# An antibody Fv against a DUF3168 domain-containing protein

The binder covers a surface of the DUF3168 domain-containing protein where the amino terminus and first helix lie beside a second helix, a loop and neighboring strands.

Target: MFNRETLHKILKEIIGNDNVYFQPPESAKLKYPCIIYSRDDILNEYGNNTVYNQYCAFLITVIDHDPDSEIVYKVSQLPMCNFDRHFTSDGLNHDTFTLYI

Starting Fv: VH: QVQLVQSGAEVKKPGASVKVSCKAFGYTFTGFNVHWVRQAPGQGLEWVGWINTYSGWSNYAQKFQGRVTMTRDTSISTAYMELSRLRSDDTAVYYCARFEWRIIGFDIWGQGTMVTVSS VL: DIQMTQSPSSVSASVGDRVTIACRASESIYNLLNWYQQRPGKAPQLLIYAASNLQSGVPSRFSGSGSGTDFTLTINSLQPEDFATYYCQQSLFYPLTFGGGTKLEIK

Structure prediction before any mutation:
């Protein structure tokens, strides 16, 4: 369907800036709001589909000060993007999703 | 062999509700989301919303929010769409469709259910 | 919401003709566009996904092209069974939206 480079472009369009980080090192100084994403090796959407034979599952985390983040909403509107969980850390909202390509 | 079979045509008065069923055959029902798409007579296709058949989560187009409810019964591989407070402009054929994630679209469609709302 | 515009709204053609149908998205949808065929009185059927991939069982006279905002469905050597209405559909964001349709009529 589409590849990681296309996903990166889509995420940049959603957030409207360059704060999209693919698998950043732990030492990275992140600028907020941001989207972090990484390759996820776990086949997991048990609630929507049977176990996938798919090669690329991505874990996407939106980090935003705004608890009513428009970024979170827009990411949630991507088909095949499944919301996982929300939590707060150091005053920042984290919303995680799994996306398959 | 893979198919979606919908309930029969309905005639309703304004203000009533209608519940359309969509039964899956030939595939694992909980493995695919079901979407609903309607088509008013002589008109194009309009997306209504979807349900996750495994979890029961649903998402609706804004214009139907508050009037539509999508449910499913996994024991009989059946999805349902209920539309309340019917108006004459809800007259349409209502389709269920299987969402295929690889195409990000609808690879199997039900035959459609005509819902007529007349006073 | 992403608006999908199809043109023409109808076209008359003869068996054997080549027909081209256009679809335009209001913003870039990359290659995330599907084409459906709907014969009179029938449910839609998937023809093409991801702009250019033929669904299994679709005759090779159908082809799709385009990316970004401008997309085309082409039917080479039109057959009697191809007289139908064709819809494009964007698959980038919910709400999923369809073009207004193109009715292909026999001349």
């Amino acid at each position: 369907m589409f590849n990681r480079e296309t996903l990166h472009k889509i995420l940049k369009e959603i957030i409207g800036n360059d704060n999209v980080y693919f698998q950043p090192p732990e030492s990275a100084k992140l600028k907020y709001p941001c989207i972090i994403y990484s390759r996820d090796d776990i086949l997991n959407e048990y609630g929507n589909n049977t176990v996938y034979n798919q090669y690329c599952a991505f874990l996407i985390t939106v980090i935003d000060h705004d608890p009513d983040s428009e970024i979170v909403y827009k990411v949630s509107q991507l088909p095949m993007c499944n919301f996982d969980r929300h939590f707060t850390s150091d005053g920042l909202n984290h919303d995680t999703f799994t996306l398959y390509i | 062999q893979v198919q979606l079979v919908q309930s029969g045509a309905e005639v309703k008065k304004p203000g009533a509700s209608v519940k359309v069923s969509c039964k899956a055959f030939g595939y694992t029902f909980t493995g695919f989301n079901v979407h609903w798409v309607r088509q008013a007579p002589g008109q194009g296709l309009e997306w209504v919303g979807w349900i996750n058949t495994y979890s029961g989560w649903s998402n609706y187009a804004q214009k139907f929010q508050g009037r539509v409810t999508m449910t499913r019964d996994t024991s009989i591989s059946t999805a349902y769409m209920e539309l309340s407070r019917l108006r004459s402009d809800d007259t349409a054929v209502y389709y269920c469709a299987r969402f295929e994630w690889r195409i990000i679209g609808f690879d199997i469609w039900g035959q459609g259910t005509m819902v007529t709302v007349s006073s | 919401d992403i608006q999908m515009t199809q043109s023409p709204s109808s076209v008359s053609a003869s068996v054997g003709d080549r027909v081209t149908i256009a679809c335009r998205a209001s913003e870039s949808i990359y290659n995330l566009l599907n084409w459906y065929q709907q014969r009179p009185g029938k449910a839609p059927q998937l023809l093409i996904y991801a702009a250019s991939n033929l669904q299994s069982g679709v005759p090779s006279r159908f082809s799709g092209s385009g990316s970004g905002t401008d997309f085309t469905l082409t039917i080479n050597s039109l057959q009697p069974e191809d007289f139908a209405t064709y819809y494009c559909q964007q698959s980038l964001f919910y709400p999923l939206t369809f073009g207004g349709g193109t009715k292909l009529e026999i001349k």

Residues are numbered sequentially along each chain, not by an antibody scheme. Binder residues are labeled heavy or light. All structures and binding effects are computed from modeled interfaces rather than measured.

## Mutant 1

With heavy Tyr54→Arg + light Leu92→Glu, predicted association deteriorates sharply against the starting design, our first incumbent. Heavy Tyr54 has no stable contact, while light Leu92 in CDR-L3 rests on target Ile10. A carboxylate may suit that hydrophobic neighbor poorly, but the mutant cannot be placed reliably.

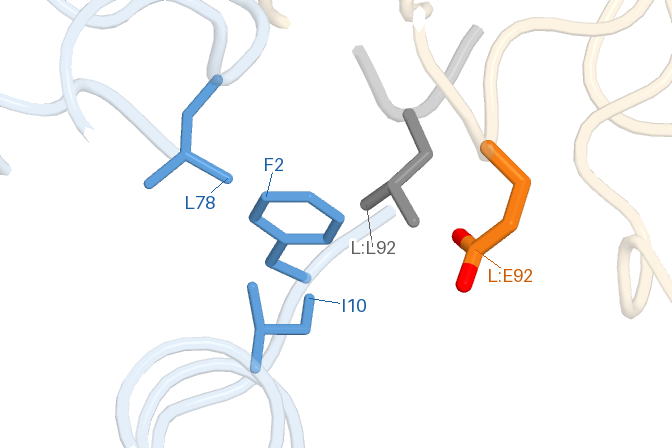
Light Leu92→Glu is shown with target Phe2, Ile10 and Leu78 (old side chain gray, new orange, target blue). Only one of the repeated predictions is pictured each time, with dashes for its possible hydrogen bonds; the discussion ignores those that don't recur across predictions.

## Mutant 2

The modeled grip of heavy Phe32→Tyr + heavy Tyr54→Lys + heavy Trp101→Gly + light Leu92→Tyr loosens greatly. Glycine removes the CDR-H3 ring that lies against target Tyr100 and Ile101. That loss is a plausible cause, though no dependable pose confirms it.

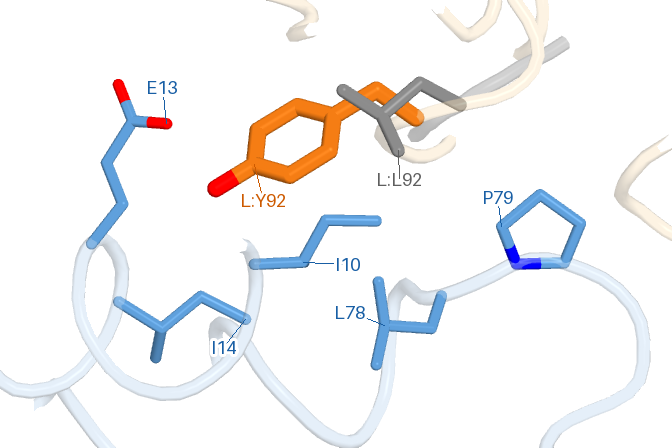
Light Leu92→Tyr is shown with target Ile10, Glu13 and Ile14.

## Mutant 3

Carrying heavy Phe32→Trp + heavy Ile103→His + light Tyr30→Arg + light Tyr49→Arg, the binder is severely impaired in predicted binding. Light Tyr30 covers target Thr6 and Ile10, and light Tyr49, in the framework, meets target Met1. Charged arginines may replace this packing poorly; their own contacts are uncertain.

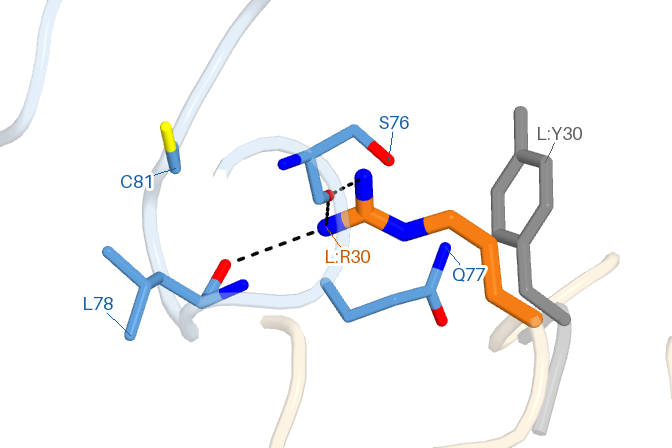
Light Tyr30→Arg is overlaid on the old binder, with target Ser76, Gln77 and Leu78.

## Mutant 4

For heavy Gly31→Leu + heavy Arg102→Val + light Tyr94→His + light Leu96→Trp, computed affinity is far down. Only light Tyr94 has substantial contacts to lose: it lies against target Gln77 and Pro79 and shares a backbone hydrogen bond with the former. No convincing pose emerges.

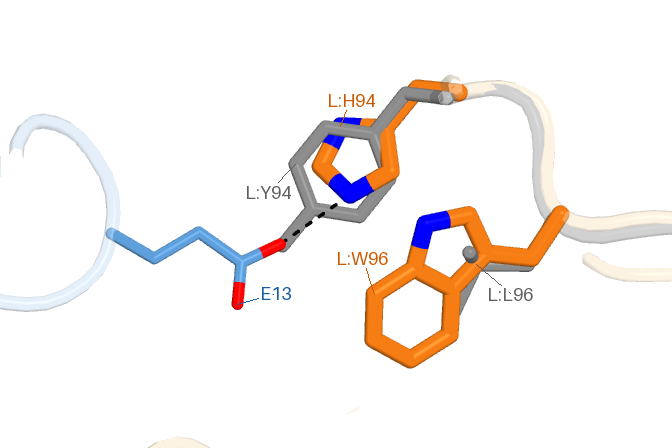
Light Tyr94→His + light Leu96→Trp are overlaid on the old binder, with target Glu13.

## Mutant 5

The prediction for heavy Trp101→Val + heavy Ile104→Phe is strongly unfavorable. Valine offers target Tyr100 and Ile101 less surface, while phenylalanine may crowd the place where heavy Ile104 meets target Met1 and Pro79. Without a trustworthy pose, both remain inferences.

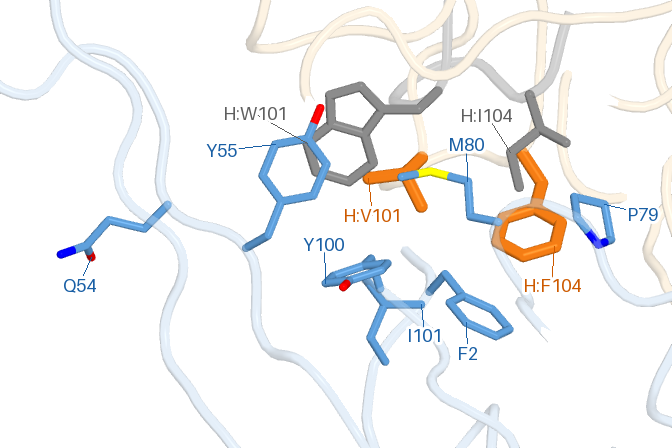
Heavy Trp101→Val + heavy Ile104→Phe are shown with target Pro79, Met80, Tyr100 and Ile101.

## Mutant 6

With heavy Phe32→Asn + heavy Asn52→Thr + heavy Tyr54→Val + light Leu32→Val, modeled association deteriorates badly. The heavy positions scarcely reach the target, but light Leu32 in CDR-L1 touches target Phe2. Valine may be too short there, although the new arrangement is unresolved.

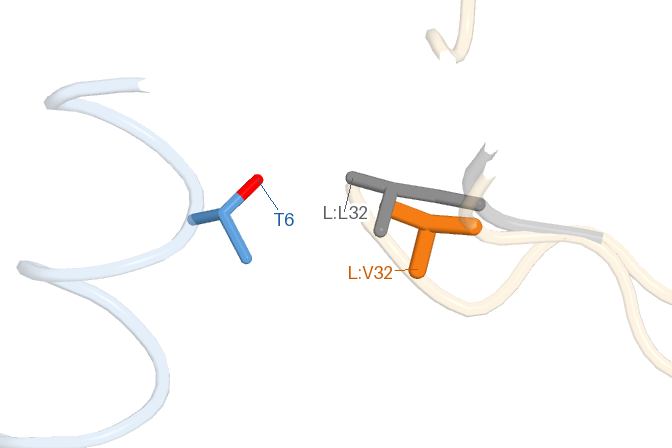
Light Leu32→Val is overlaid on the old binder, with target Thr6.

## Mutant 7

The predicted grip of heavy Asn33→Gly + heavy Tyr54→Phe + light Leu92→Thr + light Tyr94→Gly loosens drastically. The light mutations remove hydrophobic surface facing target Ile10 and Pro79, and glycine may slacken the backbone that bonds to target Gln77. The mutant has no reliable placement.

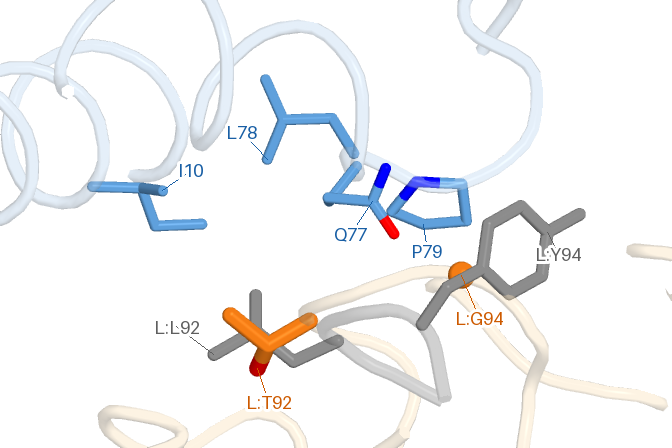
Light Tyr94→Gly + light Leu92→Thr are shown with target Ile10, Gln77 and Pro79.

## Mutant 8

Carrying light Leu92→Lys + light Phe93→Met, the binder is improved in predicted binding and becomes the incumbent. Lysine keeps the contact with target Ile10 and adds a salt bridge to target Glu13, while light Tyr30 gains packing against target Lys9 and Glu13. Methionine retains target Lys74 but gives up target Ile14, Gln77 and Leu78. The salt bridge plausibly drives the gain, though neither mutation is tested alone.

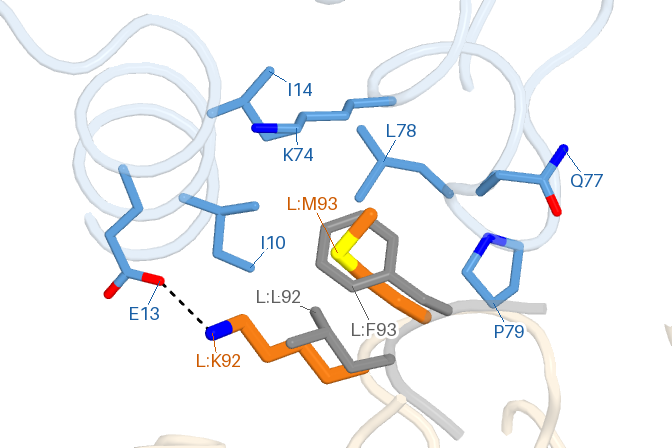
Light Phe93→Met + light Leu92→Lys are shown with target Ile10, Glu13 and Lys74.

## Mutant 9

For heavy Tyr27→Asn + heavy Gly31→Asp + light Tyr30→Asp + light Tyr94→Leu, expected affinity drops steeply. Light Tyr30 lies along the first helix and hydrogen-bonds to target Glu13, which aspartate could repel. The ring against target Pro79 also goes, and the new contacts cannot be assigned.

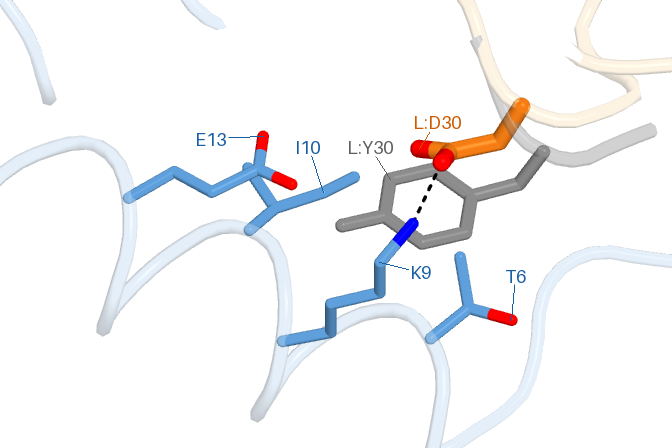
Light Tyr30→Asp is shown with target Thr6, Lys9, Ile10 and Glu13.

## Mutant 10

The computed verdict on heavy Ser58→Thr + heavy Trp101→His + heavy Phe106→Leu + light Lys92→Leu is highly unfavorable. Leucine cannot keep the salt bridge to target Glu13, and histidine shrinks the ring now touching target Tyr55, Met80 and Ile101. The resulting pose is uncertain.

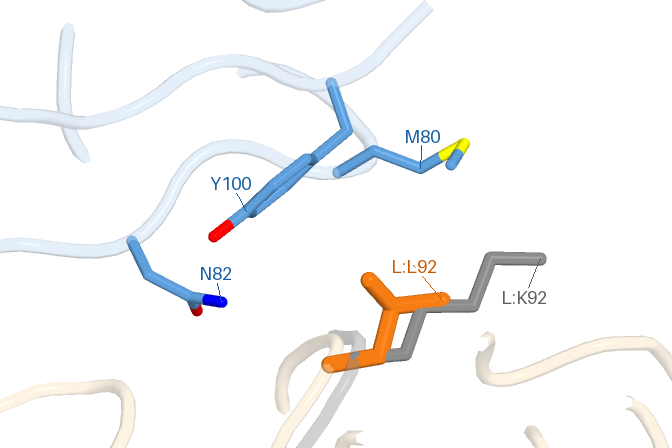
Light Lys92→Leu is overlaid on the old binder, with target Met80, Asn82 and Tyr100.

## Mutant 11

With heavy Gly31→Asn + heavy Thr53→Pro + heavy Trp101→Gln + light Asn53→Val, predicted association improves, and all four carry forward. Where tryptophan only packs, glutamine hydrogen-bonds to target Asn82 and the backbone of target Met80, while resting against target Met80 and Tyr100. Its flexible amide may satisfy polar groups that glycine, valine and histidine do not, though its contribution is not isolated.

The other heavy mutations make no lasting contact, and light Val53 grazes target Met1. Elsewhere, heavy Phe99 gains target Pro79 and heavy Arg102 gains target Tyr55, while light Met93 leaves target Lys74.

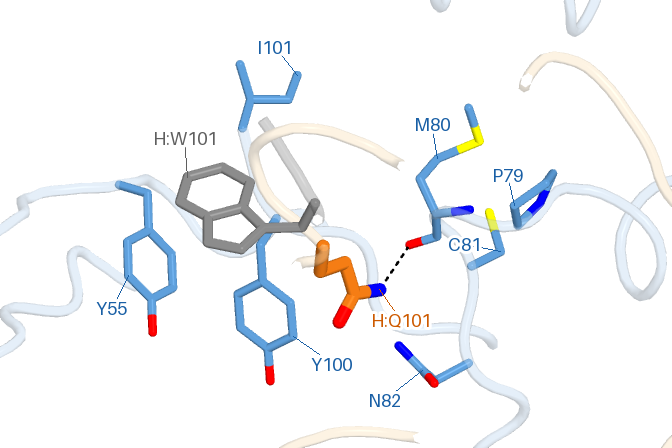
Heavy Trp101→Gln is shown with target Tyr55, Met80, Asn82 and Tyr100.

## Mutant 12

The modeled grip of light Asn31→Tyr + light Leu32→Trp loosens greatly. Tyrosine touches target Met1 and Phe2 but forfeits asparagine's hydrogen bond to the target Met1 backbone. Tryptophan reaches beyond target Phe2 to Ile10 and Met80, yet heavy Ile104 loses target Phe2 and light Tyr30 loses target Lys9. The added bulk may displace useful neighbors.

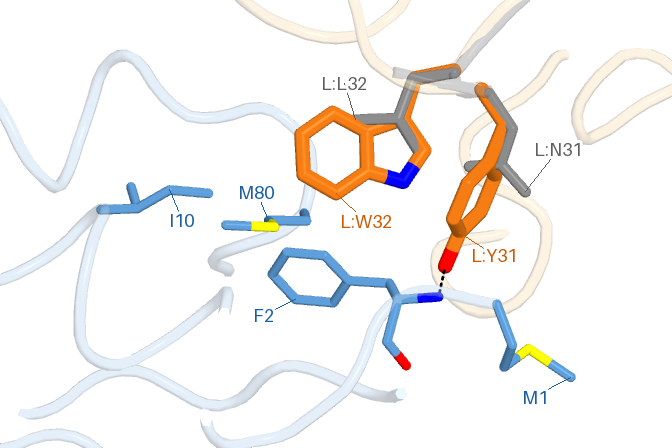
Light Leu32→Trp + light Asn31→Tyr are overlaid on the old binder, with target Met1, Phe2, Ile10 and Met80.

## Mutant 13

Carrying heavy Phe106→Leu + light Asn31→Asp + light Leu32→Ile + light Ser91→Ala, the binder is improved in computed binding and becomes the incumbent. Local contacts hardly explain why. Light Asp31 keeps the bond to target Met1, light Ile32 stays on target Phe2, light Ala91 still skims target Pro79 and Met80, and heavy Leu106 has no stable contact. The benefit may be indirect: heavy Gln101 gains a hydrogen bond to the target Thr98 backbone, and light Glu27 no longer sits near the like-charged target Glu13.

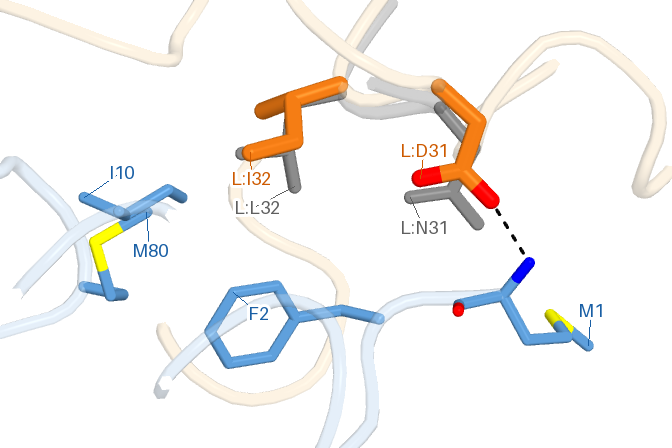
Light Leu32→Ile + light Asn31→Asp are shown with target Met1 and Phe2.

## Mutant 14

For heavy Arg102→Thr + light Asp31→Ala + light Lys92→His + light Tyr94→Asp, predicted affinity is far down. Salt bridges to target Glu45 and Glu13 vanish, as do hydrogen bonds to target Met1 and Gln77. The binder adopts a different pose, where light His92 bonds to target Thr6 and light Asp94 pairs with target Lys9 but approaches target Glu13, apparently a poor exchange.

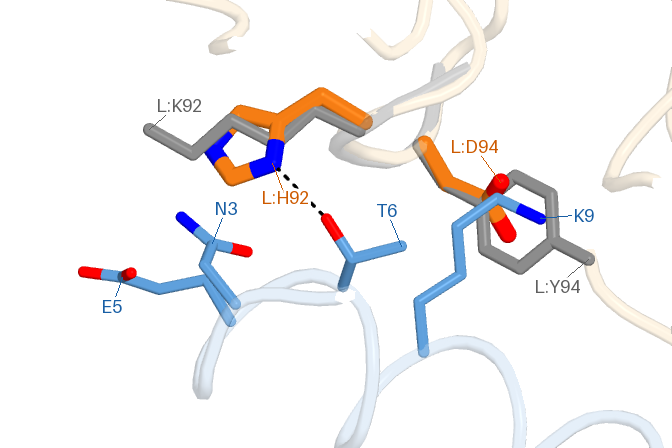
Light Lys92→His + light Tyr94→Asp are overlaid on the old binder, with target Glu5, Thr6 and Lys9.

## Mutant 15

The prediction for heavy Asn33→His + heavy Phe99→Glu + light Ala91→Val + light Tyr94→Leu is strongly unfavorable. Both new heavy residues settle on target Met80, abandoning a hydrogen bond to target Asn82 and packing against target Pro79. Light Leu94 keeps the backbone bond to target Gln77 but also loses that proline. The pose shifts, and heavy Gln101 loses its bonds to target Met80 and Asn82.

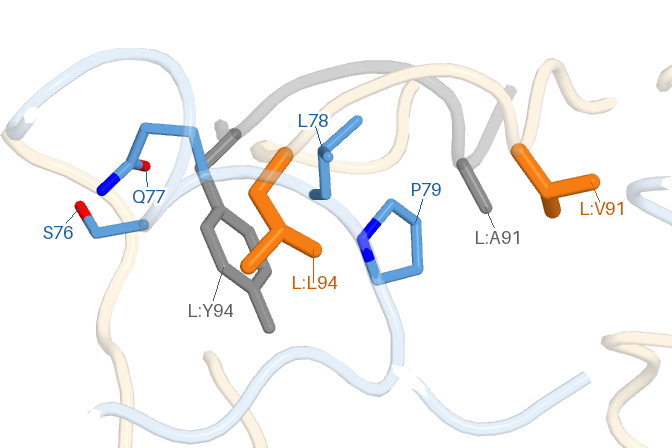
Light Tyr94→Leu + light Ala91→Val are shown with target Gln77, Leu78 and Pro79.

## Mutant 16

With heavy Arg102→Tyr + heavy Ile104→Tyr + light Tyr94→Val + light Leu96→Met, modeled association deteriorates sharply. Heavy Tyr104 packs more widely and bonds to the target Tyr100 backbone, and light Met96 stays on target Pro79. However, light Val94 loses that proline, the salt bridge to target Glu45 disappears, and in the shifted pose heavy Gln101 no longer bonds to target Met80 or Asn82. These losses probably outweigh the gains.

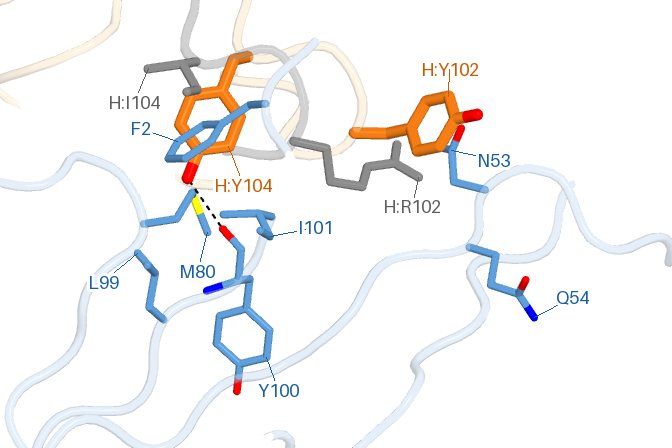
Heavy Ile104→Tyr + heavy Arg102→Tyr are shown with target Phe2, Asn53, Met80 and Tyr100.

## What this target wants

The best design combines mutants 8, 11 and 13 and is predicted to bind far better than the start, with a confidently modeled interface.

Final Fv: VH: QVQLVQSGAEVKKPGASVKVSCKAFGYTFTNFNVHWVRQAPGQGLEWVGWINPYSGWSNYAQKFQGRVTMTRDTSISTAYMELSRLRSDDTAVYYCARFEQRIIGLDIWGQGTMVTVSS VL: DIQMTQSPSSVSASVGDRVTIACRASESIYDILNWYQQRPGKAPQLLIYAASVLQSGVPSRFSGSGSGTDFTLTINSLQPEDFATYYCQQAKMYPLTFGGGTKLEIK

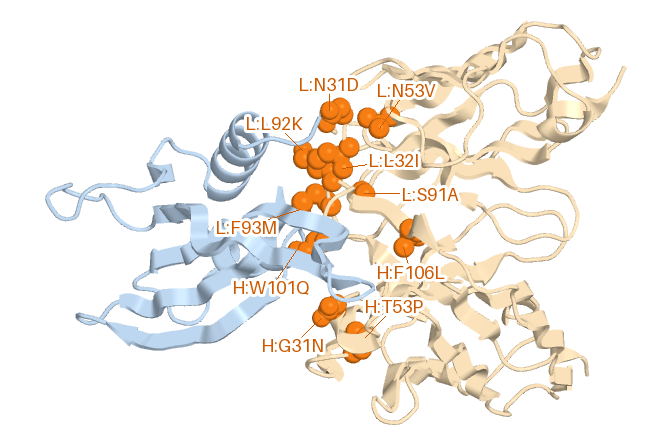
The final complex shows the target pale blue, the binder pale orange and the mutated side chains as orange spheres.

Because mutations always come in groups, preferences at single positions are inferences. Along the first helix, the predictions favor an aromatic light Tyr30 and a positive light Lys92 facing target Glu13. At the amino terminus, they favor a small hydrogen-bond acceptor, light Asp31, for target Met1, and medium aliphatic residues, light Ile32 and heavy Ile104, for target Phe2.

Around target Pro79, they favor the rings of light Tyr94 and heavy Phe99. The adjoining loop and strands suit polar partners: heavy Gln101 for target Asn82 and the nearby backbone, and heavy Arg102 for target Glu45.

The predictions argue against replacing light Tyr30 or light Tyr94, sacrificing either salt bridge, or crowding target Phe2 with larger rings.